Client: What is the target, and where does the binder sit?

Consultant: It is a polymerase beta nucleotidyltransferase domain-containing protein, possibly just one domain of it. The binder, a nanobody, covers an early helix, a later helix and the loop that follows. Structures and outcomes alike are computed, so every verdict on binding reflects a predicted score rather than a measurement.

Client: Here is the target sequence: MINENEKQIIITWAKKFNVRELFVFGSSLEKGSDANDIDLAVRGISPGDFFDFQGKLLRFLSKPVDVINLANKSGFTEAIEKNGVKIYEHTA

And the starting nanobody, numbered sequentially like the target: QVQLVESGGGLVQAGGSLRLSCAVSGRISDDYVAGWFRQAPGKEREFVATIDRISGDTLYADSVKGRFTISRDTAKNMVFLQMNSLKIEDTALYYCAVHEITYDILRRRPRYYDYWGQGTQVTVSS

Modelled complex:
């Protein structure tokens, strides 16, 4: 489960990279999870910027971070959108 | 043993400035991200600013952007927070924090170690 400081750091980087939407999914949503990873999914970021964004999160967060780019539709990305929690969306 | 020692806190009038320092010592790699966090009474600890020691990349909370500047001295292993245009709402206990980044070759993933200082009080008066 991500804490408020981790959330603020994630959202601040998402803003800097002009990410459209950002979700938390998987074990990061579970209270008492043994997994110490942060699982995120993003929409609205270019492929080149995506790797830079992931790199910033890996550097600036105190846990391993897995980031999924929602640009490619699959059963996995559809499950993330259905079951994940949106924590950031760029407002127009 | 890693030790973080903050200094530079104190009482200051609104609109004034303070410079916080954090000395990082002990058995730590050169590969860390350092930052400042703050906690006002009755509130949750909040992110203020962070800096990647290696790249110099910085990140600021929206509430302090344009007023606060984080920097580091890599030779002296120090991290600084220049706080300008201080507001009453900046009153808080300010913590230096560092997370050391290493690579776990067996698991092929980064591993993180977190260290926190005891905090230094900043009080902004009207």

How do they meet?

Consultant: The nanobody's framework and CDR2 lie against the early helix, from Asn5 to Lys16. All three CDRs gather around the target's Arg59 and Phe60 on the later helix, and CDR3 follows its loop from Leu61 to Pro64.

Client: What happens on changing the binder's tyrosine 112 to methionine?

Consultant: The variant is far inferior to the start by the score. In CDR3, Tyr112 hydrogen-bonds to the target's Leu58 backbone and lies along Leu61, Ser62, Lys63 and Pro64. With methionine, no reliable binding mode emerges, perhaps because it offers neither the flat ring nor the hydroxyl.

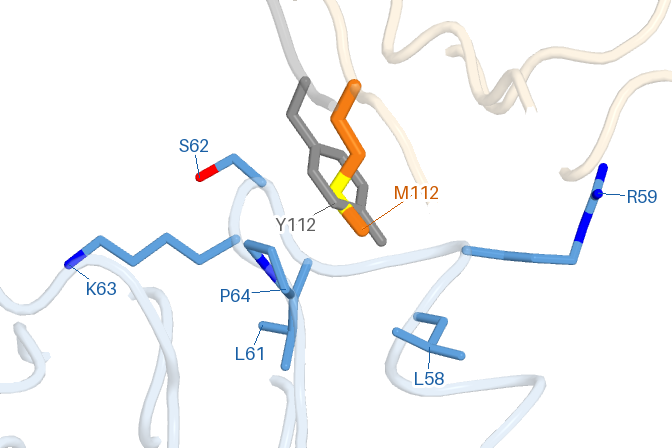
Tyrosine 112 to methionine near the target's Leu58 and Leu61 to Pro64, with the old side chain gray, the new one orange and target residues blue. Throughout, dashed lines are the polar contacts of just the one model drawn; the text follows the consensus of the predictions, so the two can differ.

Client: And aspartate 52 to phenylalanine?

Consultant: By the score, it is greatly inferior. This CDR2 aspartate forms a salt bridge with the target's Arg59 and touches Phe60. Phenylalanine removes the charge and adds bulk, either of which could explain why the complex becomes uncertain.

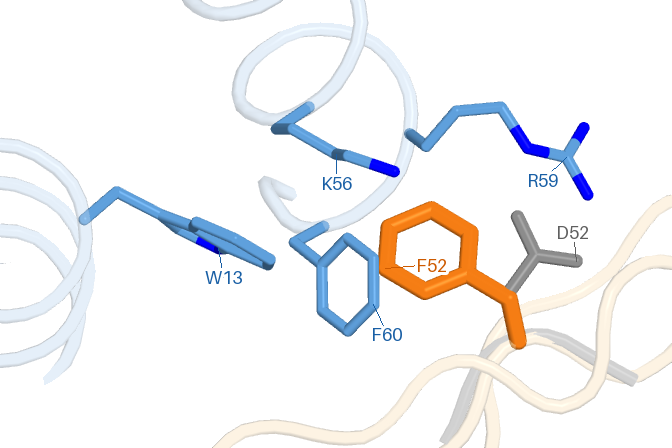
Aspartate 52 to phenylalanine, overlaid on the earlier pose, beside the target's Arg59 and Phe60.

Client: What about the binder's leucine 59 to phenylalanine?

Consultant: That is also far inferior. Leu59, in CDR2, nestles among the target's Ile9, Thr12, Trp13, Lys16 and Phe60, spanning both helices. The variant has no dependable placement. Phenylalanine is hydrophobic too, but its rigid ring may be too large for this space.

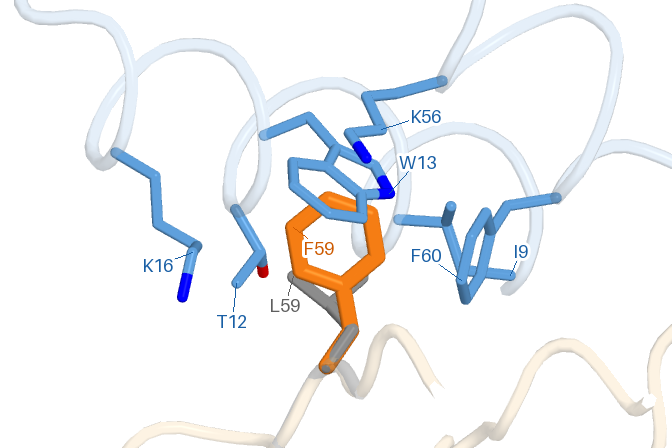
Leucine 59 to phenylalanine, overlaid on the earlier pose, among the target's Ile9, Trp13 and Phe60.

Client: How does aspartate 31 to leucine fare?

Consultant: The score marks it inferior by a wide margin. Asp31, in CDR1, makes another salt bridge to the target's Arg59. Leucine is similar in size but has no oxygen to offer the arginine, which may be why no convincing complex appears.

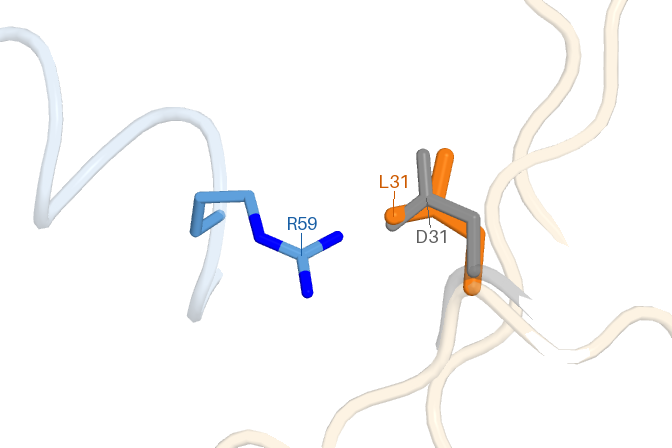
Aspartate 31 to leucine beside the target's Arg59.

Client: And histidine 99 to asparagine?

Consultant: This variant is superior by the score and becomes the best design so far. In CDR3, His99 hydrogen-bonds to the backbone of the target's Arg59 and Leu61 and touches Phe60, Leu61 and Ser62. Asn99 keeps only the Ser62 contact.

Elsewhere, the binder's Arg45 gains a backbone hydrogen bond to the target's Asn5, while Phe47 loses its bond to the target's Gln8 and Asp114 its bond to Ser62. These contacts do not explain the gain, though a smaller side chain might let the nanobody settle differently.

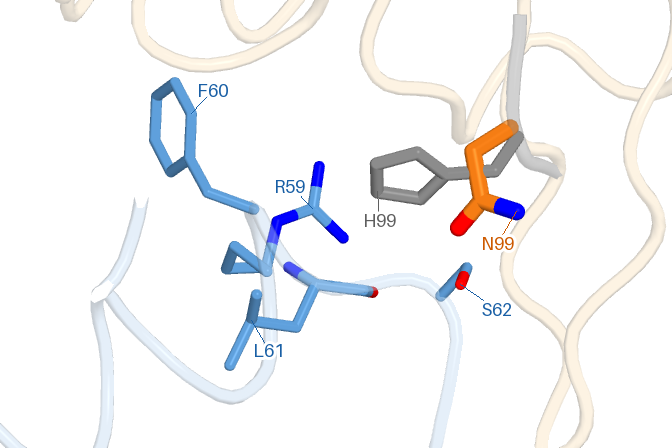
Histidine 99 to asparagine near the target's Arg59, Phe60, Leu61 and Ser62.

Client: With Asn99 in place, what does aspartate 31 to glycine do?

Consultant: It is far inferior to the best design so far. Glycine has no side chain to pair with the target's Arg59 and may loosen CDR1 as well. The nanobody's position becomes uncertain.

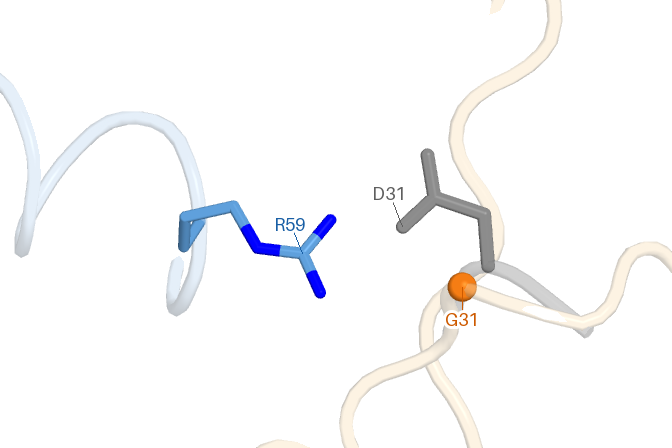
Aspartate 31 to glycine beside the target's Arg59.

Client: What about leucine 59 to phenylalanine on this new background?

Consultant: Again it is greatly inferior by the score. Leucine still touches the same target residues on both helices, and the ring still yields no trustworthy arrangement. Asn99 does not rescue it.

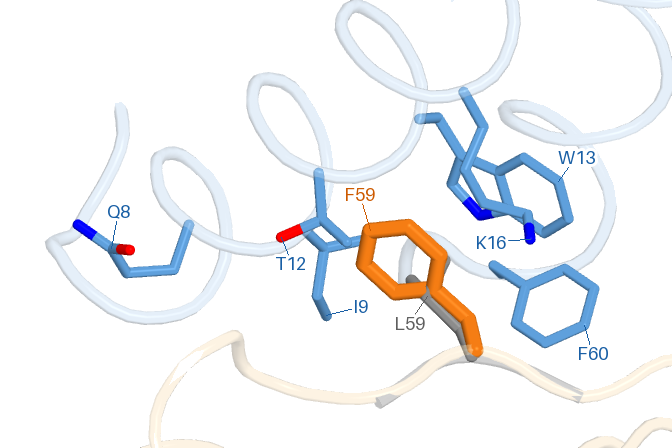
Leucine 59 to phenylalanine, overlaid on the earlier pose, near the target's Ile9, Thr12, Trp13 and Phe60.

Client: And aspartate 31 to asparagine?

Consultant: By the score it is superior, so Asn31 joins Asn99 in the best design so far. The salt bridge with the target's Arg59 becomes a hydrogen bond. Given leucine and glycine, the position seems to need a polar partner for arginine, but not a charge. Why neutral is preferred is unclear; possibly Asp52 already balances Arg59.

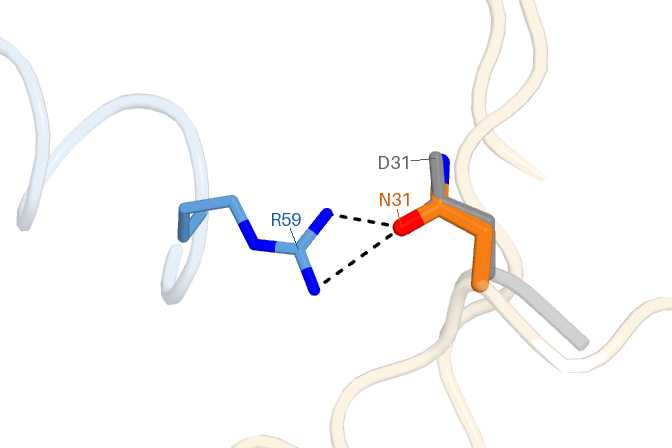
Aspartate 31 to asparagine beside the target's Arg59.

Client: How about leucine 59 to tyrosine?

Consultant: It comes out far inferior. Here the binder's Leu59 rests against the target's Ile9, Thr12, Trp13 and Lys16, whereas tyrosine gives no reliable docking. As with phenylalanine, the ring probably fits poorly, hydroxyl or not.

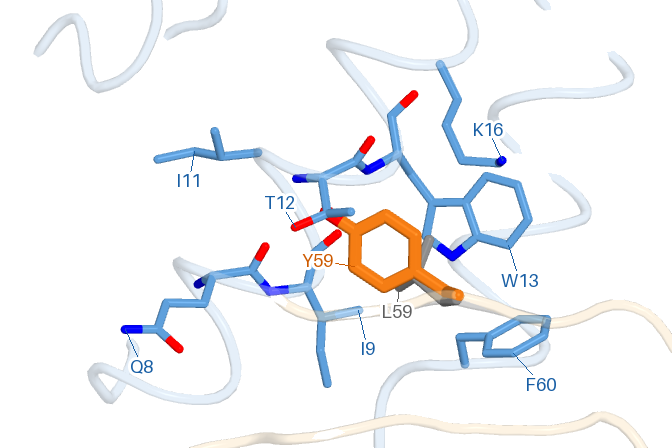
Leucine 59 to tyrosine, overlaid on the earlier pose, near the target's Ile9, Thr12, Trp13 and Lys16.

Client: What does tyrosine 112 to arginine give?

Consultant: A greatly inferior variant by the score. Tyrosine's bond to the target's Leu58 backbone and its packing along the loop give way to an uncertain complex. Arginine can donate hydrogen bonds, but like methionine it is flexible and lacks the ring, which may be the shared problem.

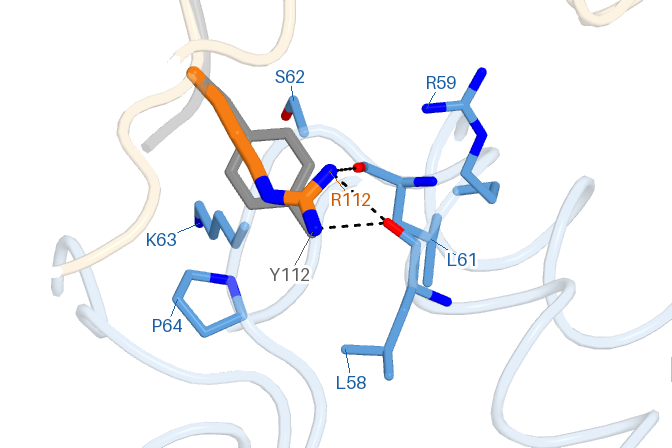
Tyrosine 112 to arginine near the target's Leu58 and Leu61 to Pro64.

Client: And aspartate 52 to glutamine?

Consultant: The score rates it far inferior. Aspartate pairs with the target's Arg59 beside Phe60, while glutamine leaves the binding mode unresolved. Polarity alone appears insufficient here. Both replacements are neutral and larger, so charge and size cannot be separated.

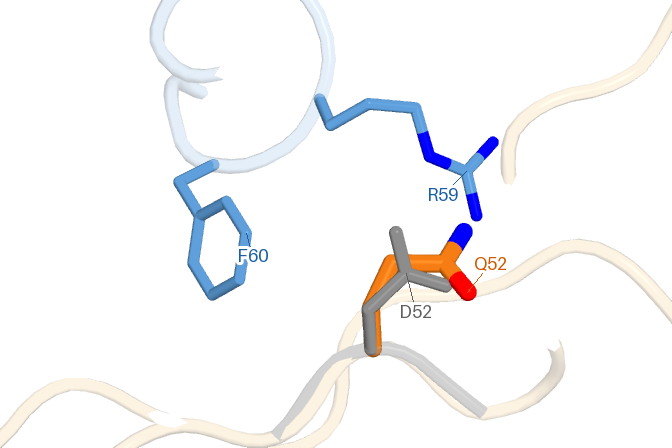
Aspartate 52 to glutamine, overlaid on the earlier pose, beside the target's Arg59 and Phe60.

Client: What about threonine 50 to leucine?

Consultant: It is superior by the score, and the best design so far now carries Leu50, Asn31 and Asn99. In CDR2, Thr50 touches only the target's Phe60; leucine reaches Ile9 as well. The longer, nonpolar side chain plausibly fills out the hydrophobic patch between the helices.

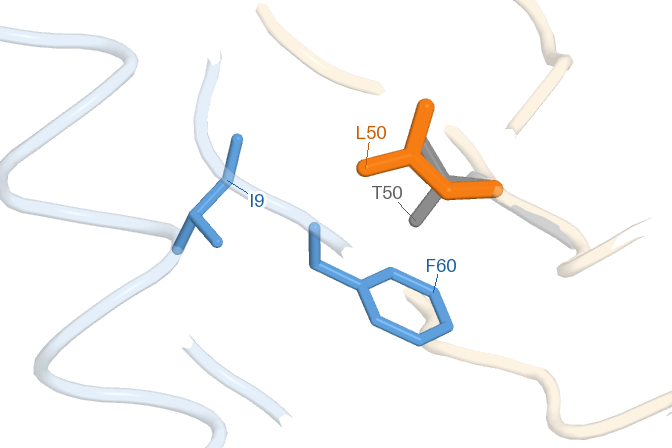
Threonine 50 to leucine beside the target's Ile9 and Phe60.

Client: How does asparagine 31 to arginine compare?

Consultant: It is inferior by a large margin. Asn31 hydrogen-bonds to the target's Arg59, but the new arginine only grazes it, and the binder's Val33 loses its contact with Arg59 too. Repulsion between the positive charges is a likely cause, consistent with this position favoring a short hydrogen-bond acceptor.

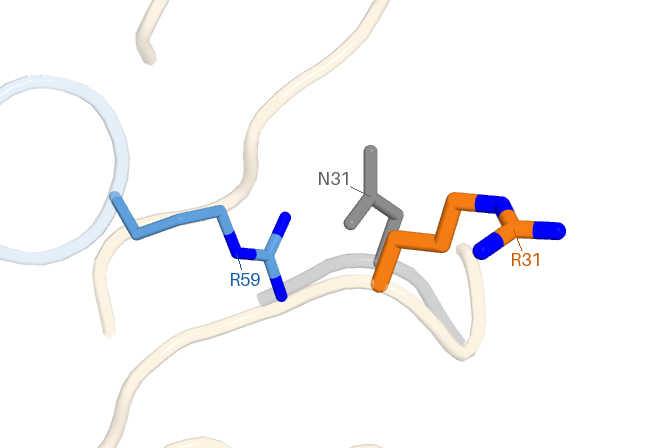
Asparagine 31 to arginine beside the target's Arg59.

Client: And tyrosine 103 to tryptophan?

Consultant: The score is about level, so Tyr103 stays. Neither ring at this CDR3 position touches the target consistently, which presumably leaves little to gain or lose.

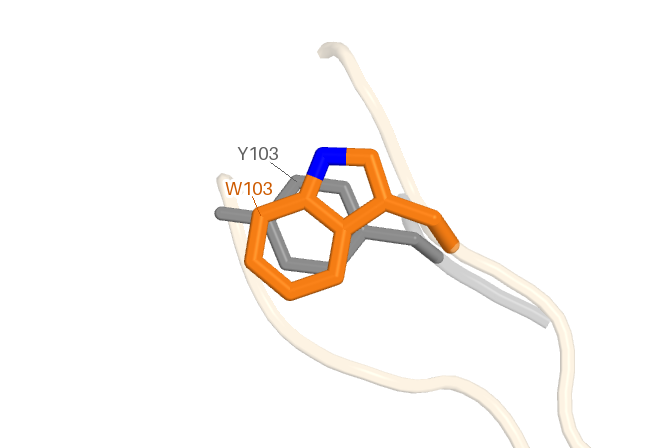
Tyrosine 103 to tryptophan, with no target residue near enough to draw.

Client: What about asparagine 99 to serine?

Consultant: The two are comparable by the score, and Asn99 is kept. Asparagine rests against the target's Ser62, whereas serine hydrogen-bonds to it, and the binder's Asp114 regains its own bond to Ser62. Either small polar residue seems to suit, and extra hydrogen bonds need not raise predicted affinity.

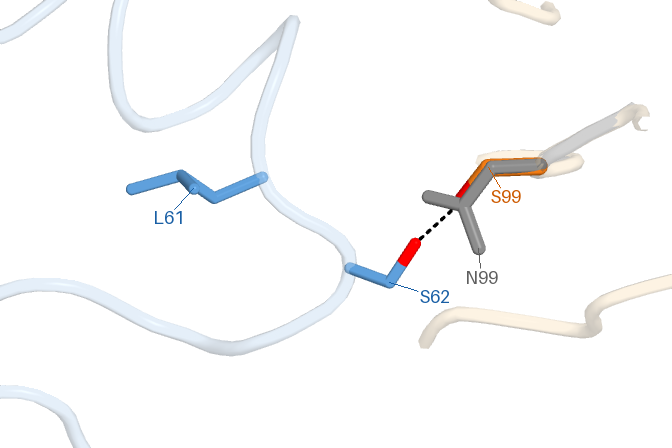
Asparagine 99 to serine near the target's Leu61 and Ser62.

Client: And isoleucine 101 to glutamate?

Consultant: By the score, that substitution is far inferior. Ile101, in CDR3, leans on the target's Arg59, and glutamate forms a salt bridge with it instead. However, the binder's Arg109 loses its salt bridge to the target's Asp37, and Tyr112 loses contact with Leu61. The new pairing may pull CDR3 out of position, costing more than it brings.

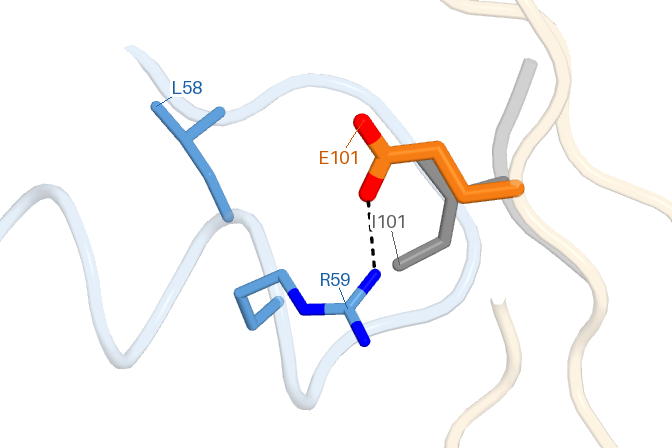
Isoleucine 101 to glutamate near the target's Leu58 and Arg59.

Client: Which design is best overall?

Consultant: The one combining histidine 99 to asparagine, aspartate 31 to asparagine and threonine 50 to leucine. It is far superior to the start by the score, and its interface is confidently predicted.

Its sequence is: QVQLVESGGGLVQAGGSLRLSCAVSGRISDNYVAGWFRQAPGKEREFVALIDRISGDTLYADSVKGRFTISRDTAKNMVFLQMNSLKIEDTALYYCAVNEITYDILRRRPRYYDYWGQGTQVTVSS

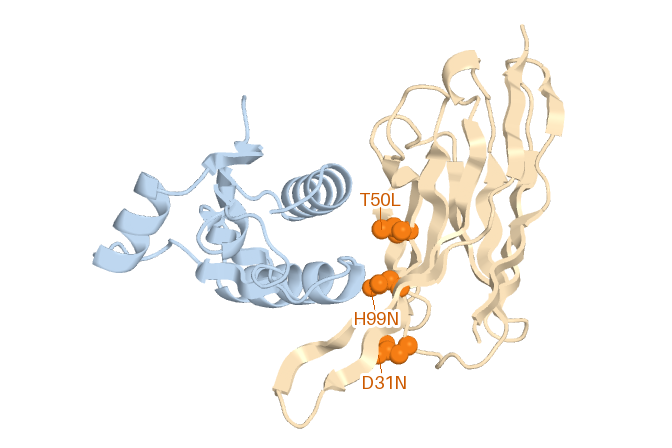
The whole final complex, with the target pale blue, the binder pale orange and the side chains that differ from the start as orange spheres.

Client: So what does this target want from a binder?

Consultant: Between the helices, around the target's Ile9, Trp13 and Phe60, the predictions favor leucines at binder positions 50 and 59. Around the target's Arg59, they favor aspartate at 52, neutral asparagine at 31 and nonpolar isoleucine at 101. Along the target's loop, they favor tyrosine at 112 and a small polar residue at 99.

Salt bridges from the binder's Asp57, Asp62 and Arg109 to the target's Lys56, Lys15 and Asp37, respectively, accompany this core, as do framework contacts with the early helix, though no variant tests them directly.

The predictions argue against phenylalanine or tyrosine at binder position 59, flexible replacements for Tyr112, and larger neutral residues at 52. They also disfavor leucine, glycine or arginine at 31, and an added acid at 101, even though it pairs with the target's Arg59.